# Nanobody substitutions against an archaeal ferredoxin

The target was a ferredoxin from Candidatus Woesearchaeota: MGAVKFKDTVIPVEDGEPIRDACEQLGVPFGCRSGLCGTCMITIEEGENNLTELTPEEESMDRDRKHRLACQTQIRQNSITITFDEV

The starting binder was a 121-residue nanobody: QVQLVESGGGLVQAGGSLRLSCAASGYTSSLGTSGWFRQAPGKEREGVAAMNKAGTAALYADSVKGRFTISRDKGKNTVYLQMDSLKPEDTATYYCAARDSSHKSRGWSHWGQGTQVTVSS

Modelled complex:
């Protein structure tokens, strides 16, 4: 069982599942589903190795292992701790 | 500081092709991801295509996949959008855009003024 953490809030995410819904619940803004807008970018403070590899969409948008698109990214296992710019 | 200027728009019949160009000038070393957006009258601006700074990976909206191709000049100051098999629903003002080179950048920070593409039936 994985999780996404922001400040004192922890949202569980099943291993291998997208983190999109958990990130949205934590207040990450979303503008599109394709990754083209870049609005859902998050910074991984801890646990970047617990996420799956960069997706082709993230590579196209010049993402790296610590700066991911919440709409494109899946948790492999365990926890991640995120930050993001609140709108 | 950085200017993006689109060209290559125009009137074309359905099934035809156009090639849009986006020339960047100024402090272009600060630019990262390149992209194309479009906006039809009465609709929200939508993403069309994006390409990473290195020119090794590209992302397309589903509505244009297989018909449009984004590319970069070897000199890196010009980005292209090849539009093939054009349809009337592709009619819009097309904007080139660029992100800052920082991995922390969330949005598209640089925009051209747009070029009109009109596809007639």
């Amino acid at each position: 069982m994985g999780a996404v953490k922001f400040k004192d809030t922890v949202i569980p995410v099943e291993d291998g599942e997208p983190i999109r819904d958990a990130c949205e619940q934590l207040g990450v803004p979303f503008g599109c589903r394709s990754g083209l807008c870049g609005t859902c970018m998050i910074t991984i403070e801890e646990g970047e190795n617990n996420l799956t590899e960069l997706t082709p969409e993230e590579e196209s948008m010049d993402r790296d292992r610590k700066h991911r698109l919440a709409c494109q990214t899946q948790i492999r296992q365990n926890s991640i701790t995120i930050t993001f710019d609140e709108v | 500081q950085v200017q993006l200027v689109e060209s290559g728009g125009g009137l074309v019949q359905a099934g035809g092709s156009l090639r849009l160009s986006c020339a960047a000038s100024g402090y272009t070393s600060s630019l990262g991801t390149s992209g194309w957006f479009r906006q039809a009258p009465g609709k929200e601006r939508e993403g069309v295509a994006a390409m990473n700074k290195a020119g090794t990976a590209a992302l397309y909206a589903d509505s244009v996949k297989g018909r449009f191709t984004i590319s970069r000049d070897k000199g890196k100051n010009t980005v292209y959008l090849q539009m093939d098999s054009l349809k009337p629903e592709d009619t819009a003002t097309y904007y080139c855009a660029a992100r800052d080179s920082s991995h922390k950048s969330r949005g598209w920070s640089h925009w051209g003024q747009g070029t009109q593409v009109t596809v007639s039936s």

The site comprised a helical stretch around target E57 to M61, the following loop through D64, and a neighboring surface including L36, C37 and M41. Binder T33 in CDR1 hydrogen-bonded to M61 and D62, CDR2 lay along the helix, and CDR3 reached from L36 to H67 and D85. Numbering is sequential along each chain, not an antibody scheme.

All structures and outcomes here were computed, and none was measured in an assay. Each design was built on the best so far, called the working design, and compared with it.

## R to A at position 99, H to P at 103, S to K at 105, S to A at 109

Swapping in these CDR3 residues left an equally good predicted binder, so the working design stayed. A99 gave up contact with target M61, while P103 kept the backbone hydrogen bond to R63 but lost D62 and D64. Positions 105 and 109 contributed little direct contact before or after. Losses and gains may have cancelled.

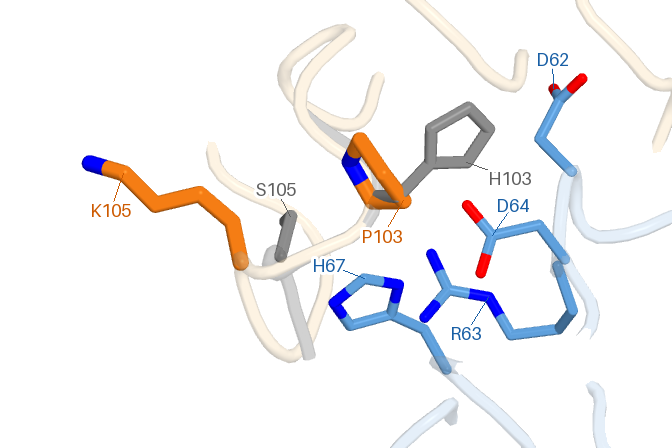
H to P at 103 and S to K at 105, with target D62, R63, D64 and H67; in close-ups, old side chains are gray, new ones orange and target residues blue. Here and below, any dashes link polar atoms that lie close in one sampled model; only those that persist from model to model count as bonds in the text.

## T to S at position 33

Serine versus the working design's threonine came out weaker in prediction and was dropped. It kept the bonds to target D62, but stopped packing against M61 and bonded to the S60 backbone instead of M61's. Threonine's methyl group probably both touched the methionine and oriented the hydroxyl.

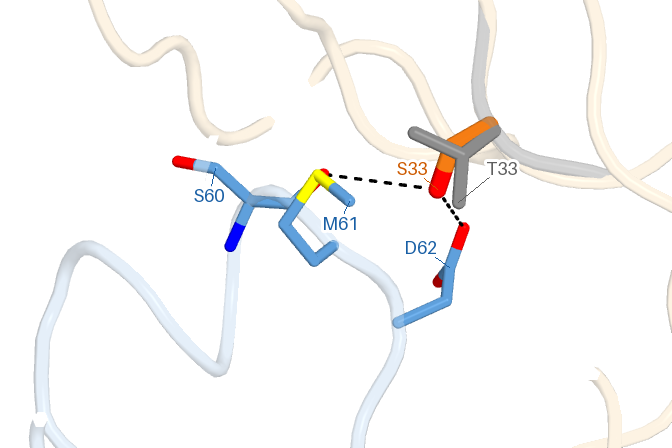
T to S at 33, with target S60, M61 and D62.

## S to A at position 105

With alanine here, predicted binding persisted unchanged, and serine stayed. Both residues only grazed target M41, so the hydroxyl seemed dispensable. A new bond from binder R106 to the M41 backbone brought no evident benefit.

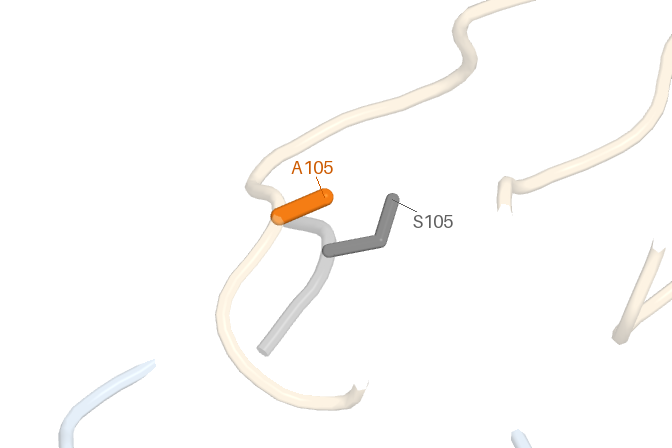
S to A at 105, with no target residue close enough to draw.

## A to I at position 57, R to K at 99

Set against the working design, this pair was indistinguishable in modelled binding and was not kept. I57 in CDR2 added target P56 to its contacts with E59 and S60. K99 lost M61 and still held a positive charge near R63.

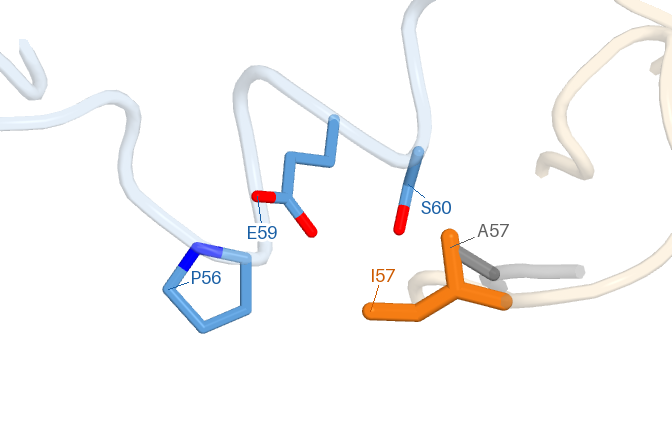
A to I at 57, with target P56, E59 and S60.

## S to K at position 105

Lysine alone was predicted to make a better binder, and this became the working design. It merely brushed target M41, but its neighbors shifted: binder G107 gained a backbone-to-backbone bond with G38, R106 reached P29, and R99 moved from M61 to M41. I would infer an indirect effect on how CDR3 sat, which the accompanying substitutions had apparently masked in the first design.

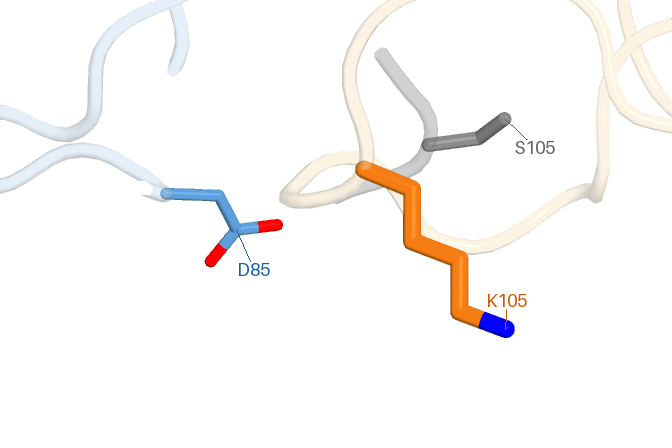
S to K at 105, with target D85.

## N to L at position 52

Once leucine was introduced, predicted binding weakened sharply, and asparagine stayed. N52 in CDR2 had bonded to the backbones of target E59 and S60, whereas the variant could not be placed reliably. Leucine is similar in size but has no side-chain hydrogen-bond donor, so the amide was probably an anchor.

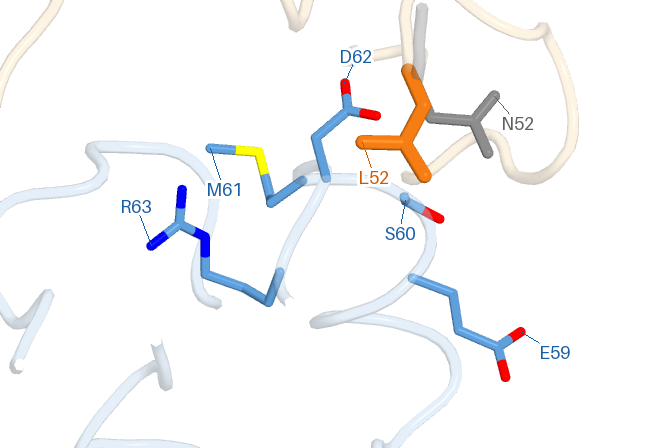
N to L at 52, laid onto the earlier design's pose, with target E59 through R63.

## L to Y at position 59, K to Y at 105

Swapping in both tyrosines gave a much weaker predicted binder, which was discarded. Y59 still lay against target L36 and E57 and added bonds to E57 and S60, but Y105 made no lasting contact and binder N52 lost its bond to E59. New hydrogen bonds did not ensure a gain, though neither substitution could be blamed alone.

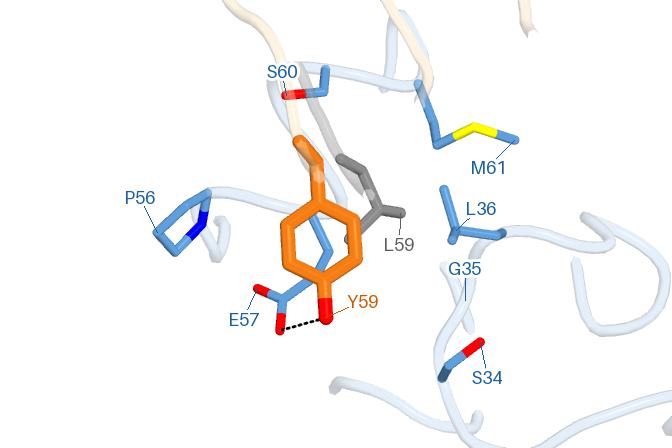
L to Y at 59, with nearby target residues including L36, E57 and S60.

## M to H at position 51, K to I at 105

This pair versus the working design was computed to be weaker and was set aside. Both positions stayed marginal to the interface, yet binder N52 and A57 lost target E59, and R99 left M41. Histidine may have disturbed the base of CDR2, or removing lysine may have undone its benefit.

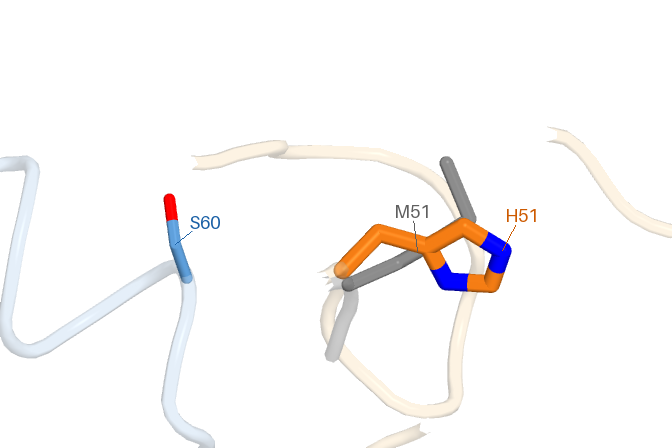
M to H at 51, with target S60.

## G to S at position 32, H to L at 103

For this variant, predicted binding improved, and it became the working design. The contacts did not explain why. S32 in CDR1 skimmed target D62 as glycine had, while L103 gave up histidine's contacts with D62, R63 and H67. Framework F37 took over from binder W108 in touching target C37.

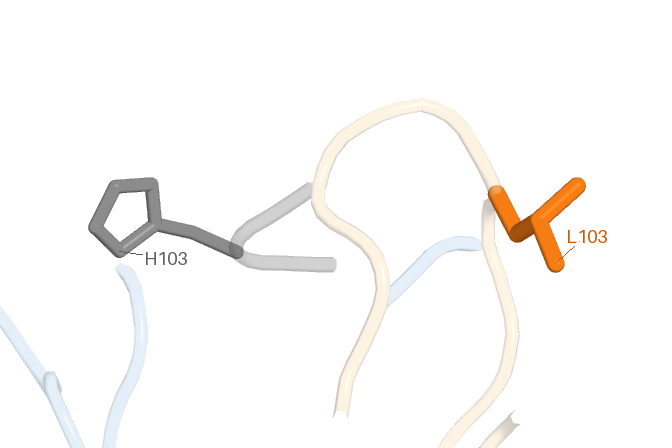
H to L at 103, with the old binder laid onto the new pose and no target residue close enough to draw.

## K to Y at position 53, R to W at 99

Set against the working design, the aromatic pair was inferior in modelled binding and was dropped. Y53 kept the backbone bond to target D62, and W99 spread across G38, M41, M61 and R63. However, binder N52 and A57 lost E59, and R106 lost P29, suggesting that the added bulk displaced other contacts.

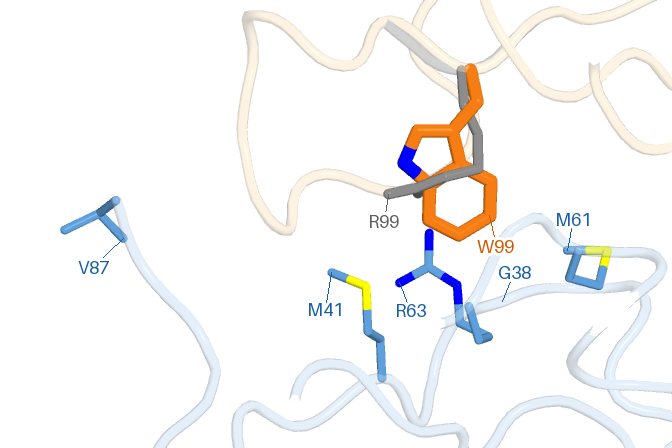
R to W at 99, with target G38, M41, M61, R63 and V87.

## K to E at position 53

Glutamate was predicted to leave binding unchanged and was not adopted. The bond to target D62 came from the binder's backbone, so it survived. Like charges now sat close together, a cost perhaps offset by binder L103 engaging R63 and H67.

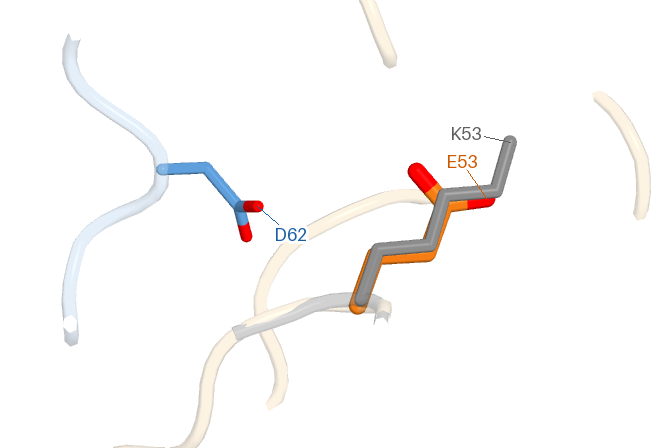
K to E at 53, with target D62.

## K to R at position 53

With arginine introduced instead, predicted binding stayed about the same, and lysine remained. The same backbone bond to target D62 persisted, so side-chain charge seemed to matter little here.

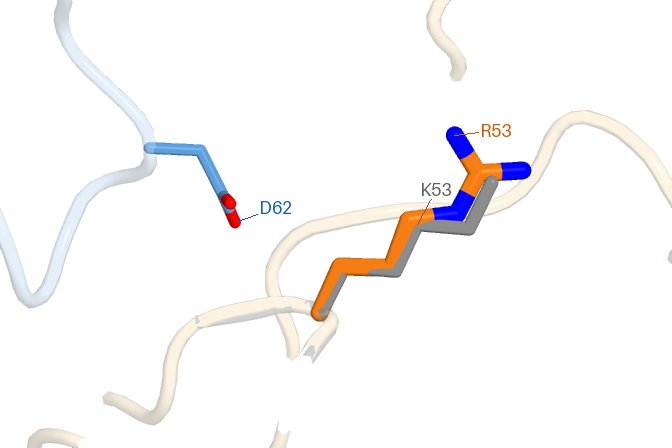
K to R at 53, with target D62.

## S to G at position 32, M to V at 51, A to I at 57, R to H at 106

Swapping in this set left a far weaker predicted binder, with no dependable placement on the target, and it was discarded. R106 had spanned target P29, T39 and M41 and bonded to the T39 backbone, a reach histidine would struggle to match. That made it a plausible cause, though an unproven one with all three CDRs altered.

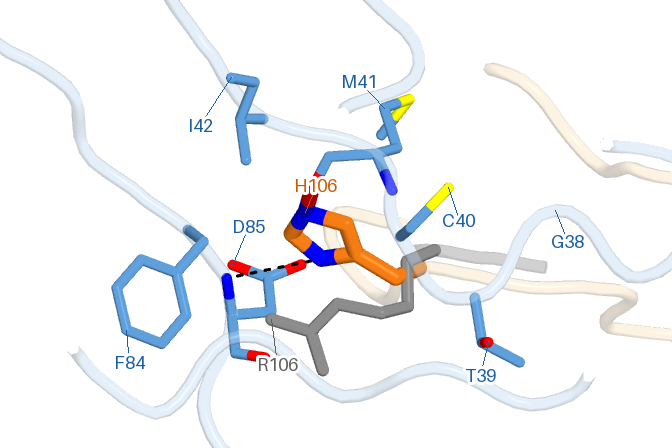
R to H at 106, with nearby target residues including T39, M41 and D85.

## A to S at position 58, R to A at 99, L to P at 103, W to Y at 108

This combination versus the working design was much weaker in prediction and was dropped. S58 kept its backbone bond to target S60, Y108 still engaged L36 and M61, and P103 gained R63 and H67. But A99 lost M41, and binder N52 and A57 again lost E59. No single cause could be isolated.

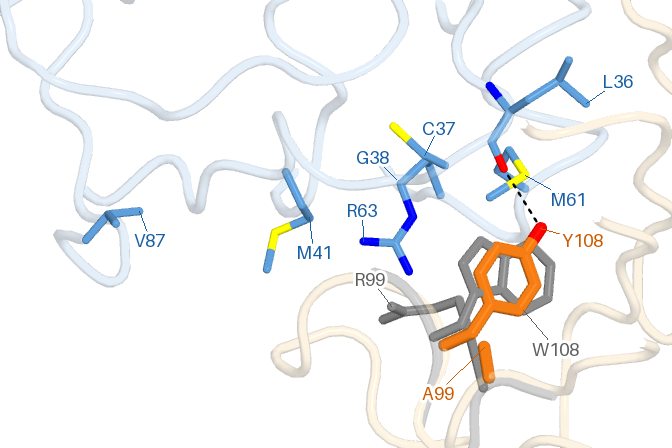
W to Y at 108 and R to A at 99, with nearby target residues including L36, M41 and M61.

## S to M at position 34, K to E at 53, A to R at 54, L to K at 103

For this variant, predicted binding improved, and all four substitutions entered the working design. K103 restored bonds to target D62 and R63 and lay against D64 and H67, a sensible place for a long, positive side chain beside aspartates. Binder L59 also regained M61. M34 and R54 made no stable contact, and E53 had been neutral alone, so K103 was the most visible candidate but could not be credited separately.

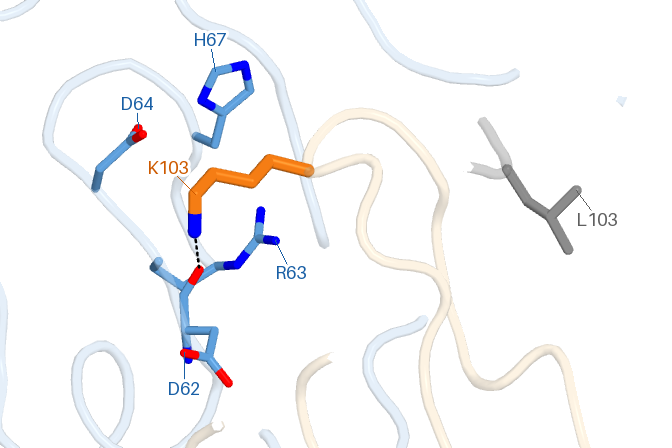
L to K at 103, with the old binder laid onto the new pose, beside target D62, R63, D64 and H67.

## R to Y at position 99, G to S at 107

Set against the working design, this pair was far inferior in modelled binding and was not kept. Y99 traded target M41 for M61, S107 lost the backbone bond to G38, and binder K103 lost D64. Glycine may allow a loop conformation that serine disfavors, although tyrosine could also have been responsible.

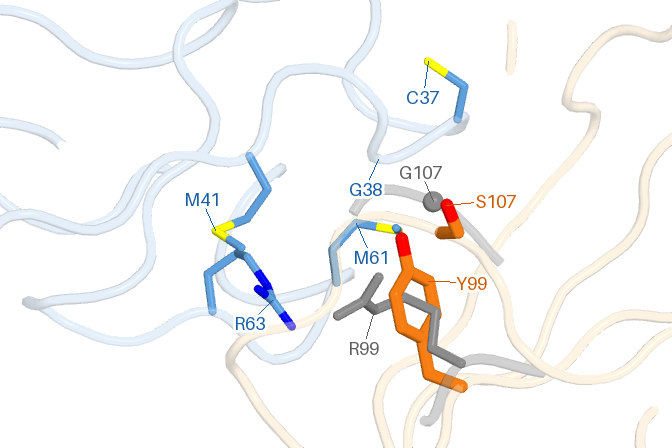
R to Y at 99 and G to S at 107, with target C37, G38, M41, M61 and R63.

## What this target wants from a binder

The best design carried S32, M34, E53, R54, K103 and K105. It was predicted to bind far better than the start, with a confidently modelled interface.

Its sequence was: QVQLVESGGGLVQAGGSLRLSCAASGYTSSLSTMGWFRQAPGKEREGVAAMNERGTAALYADSVKGRFTISRDKGKNTVYLQMDSLKPEDTATYYCAARDSSKKKRGWSHWGQGTQVTVSS

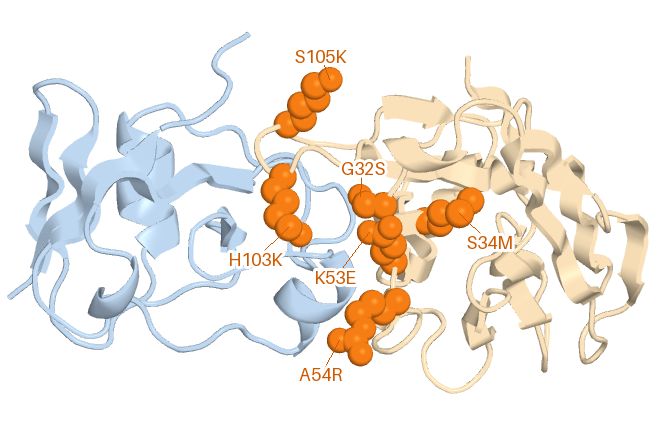
The final complex, with the target pale blue, the binder pale orange and side chains that differ from the start as orange spheres.

The predictions favored a binder that hydrogen-bonds to the target's exposed backbone from E59 to R63. The clearest needs were threonine at binder position 33, supplying both hydroxyl and methyl, and asparagine at 52, whose bond to E59 disappeared in several weaker designs. Position 53 bonded through its backbone and accepted either charge.

In CDR3, the predictions favored lysine at 105, apparently acting indirectly. The best design also had K103 beside target D64, long arginines at 99 and 106 against M41, and G107 paired with G38, while hydrophobic F37, L59 and W108 covered target L36, C37 and M61. These preferences were less certain, since none was tested alone.

The predictions argued against serine at 33 and leucine at 52 and, from combined substitutions only, against aromatics at 99, shortening R106 or adding a side chain at 107. Extra local contacts were a poor bargain when the hold on E59 was lost.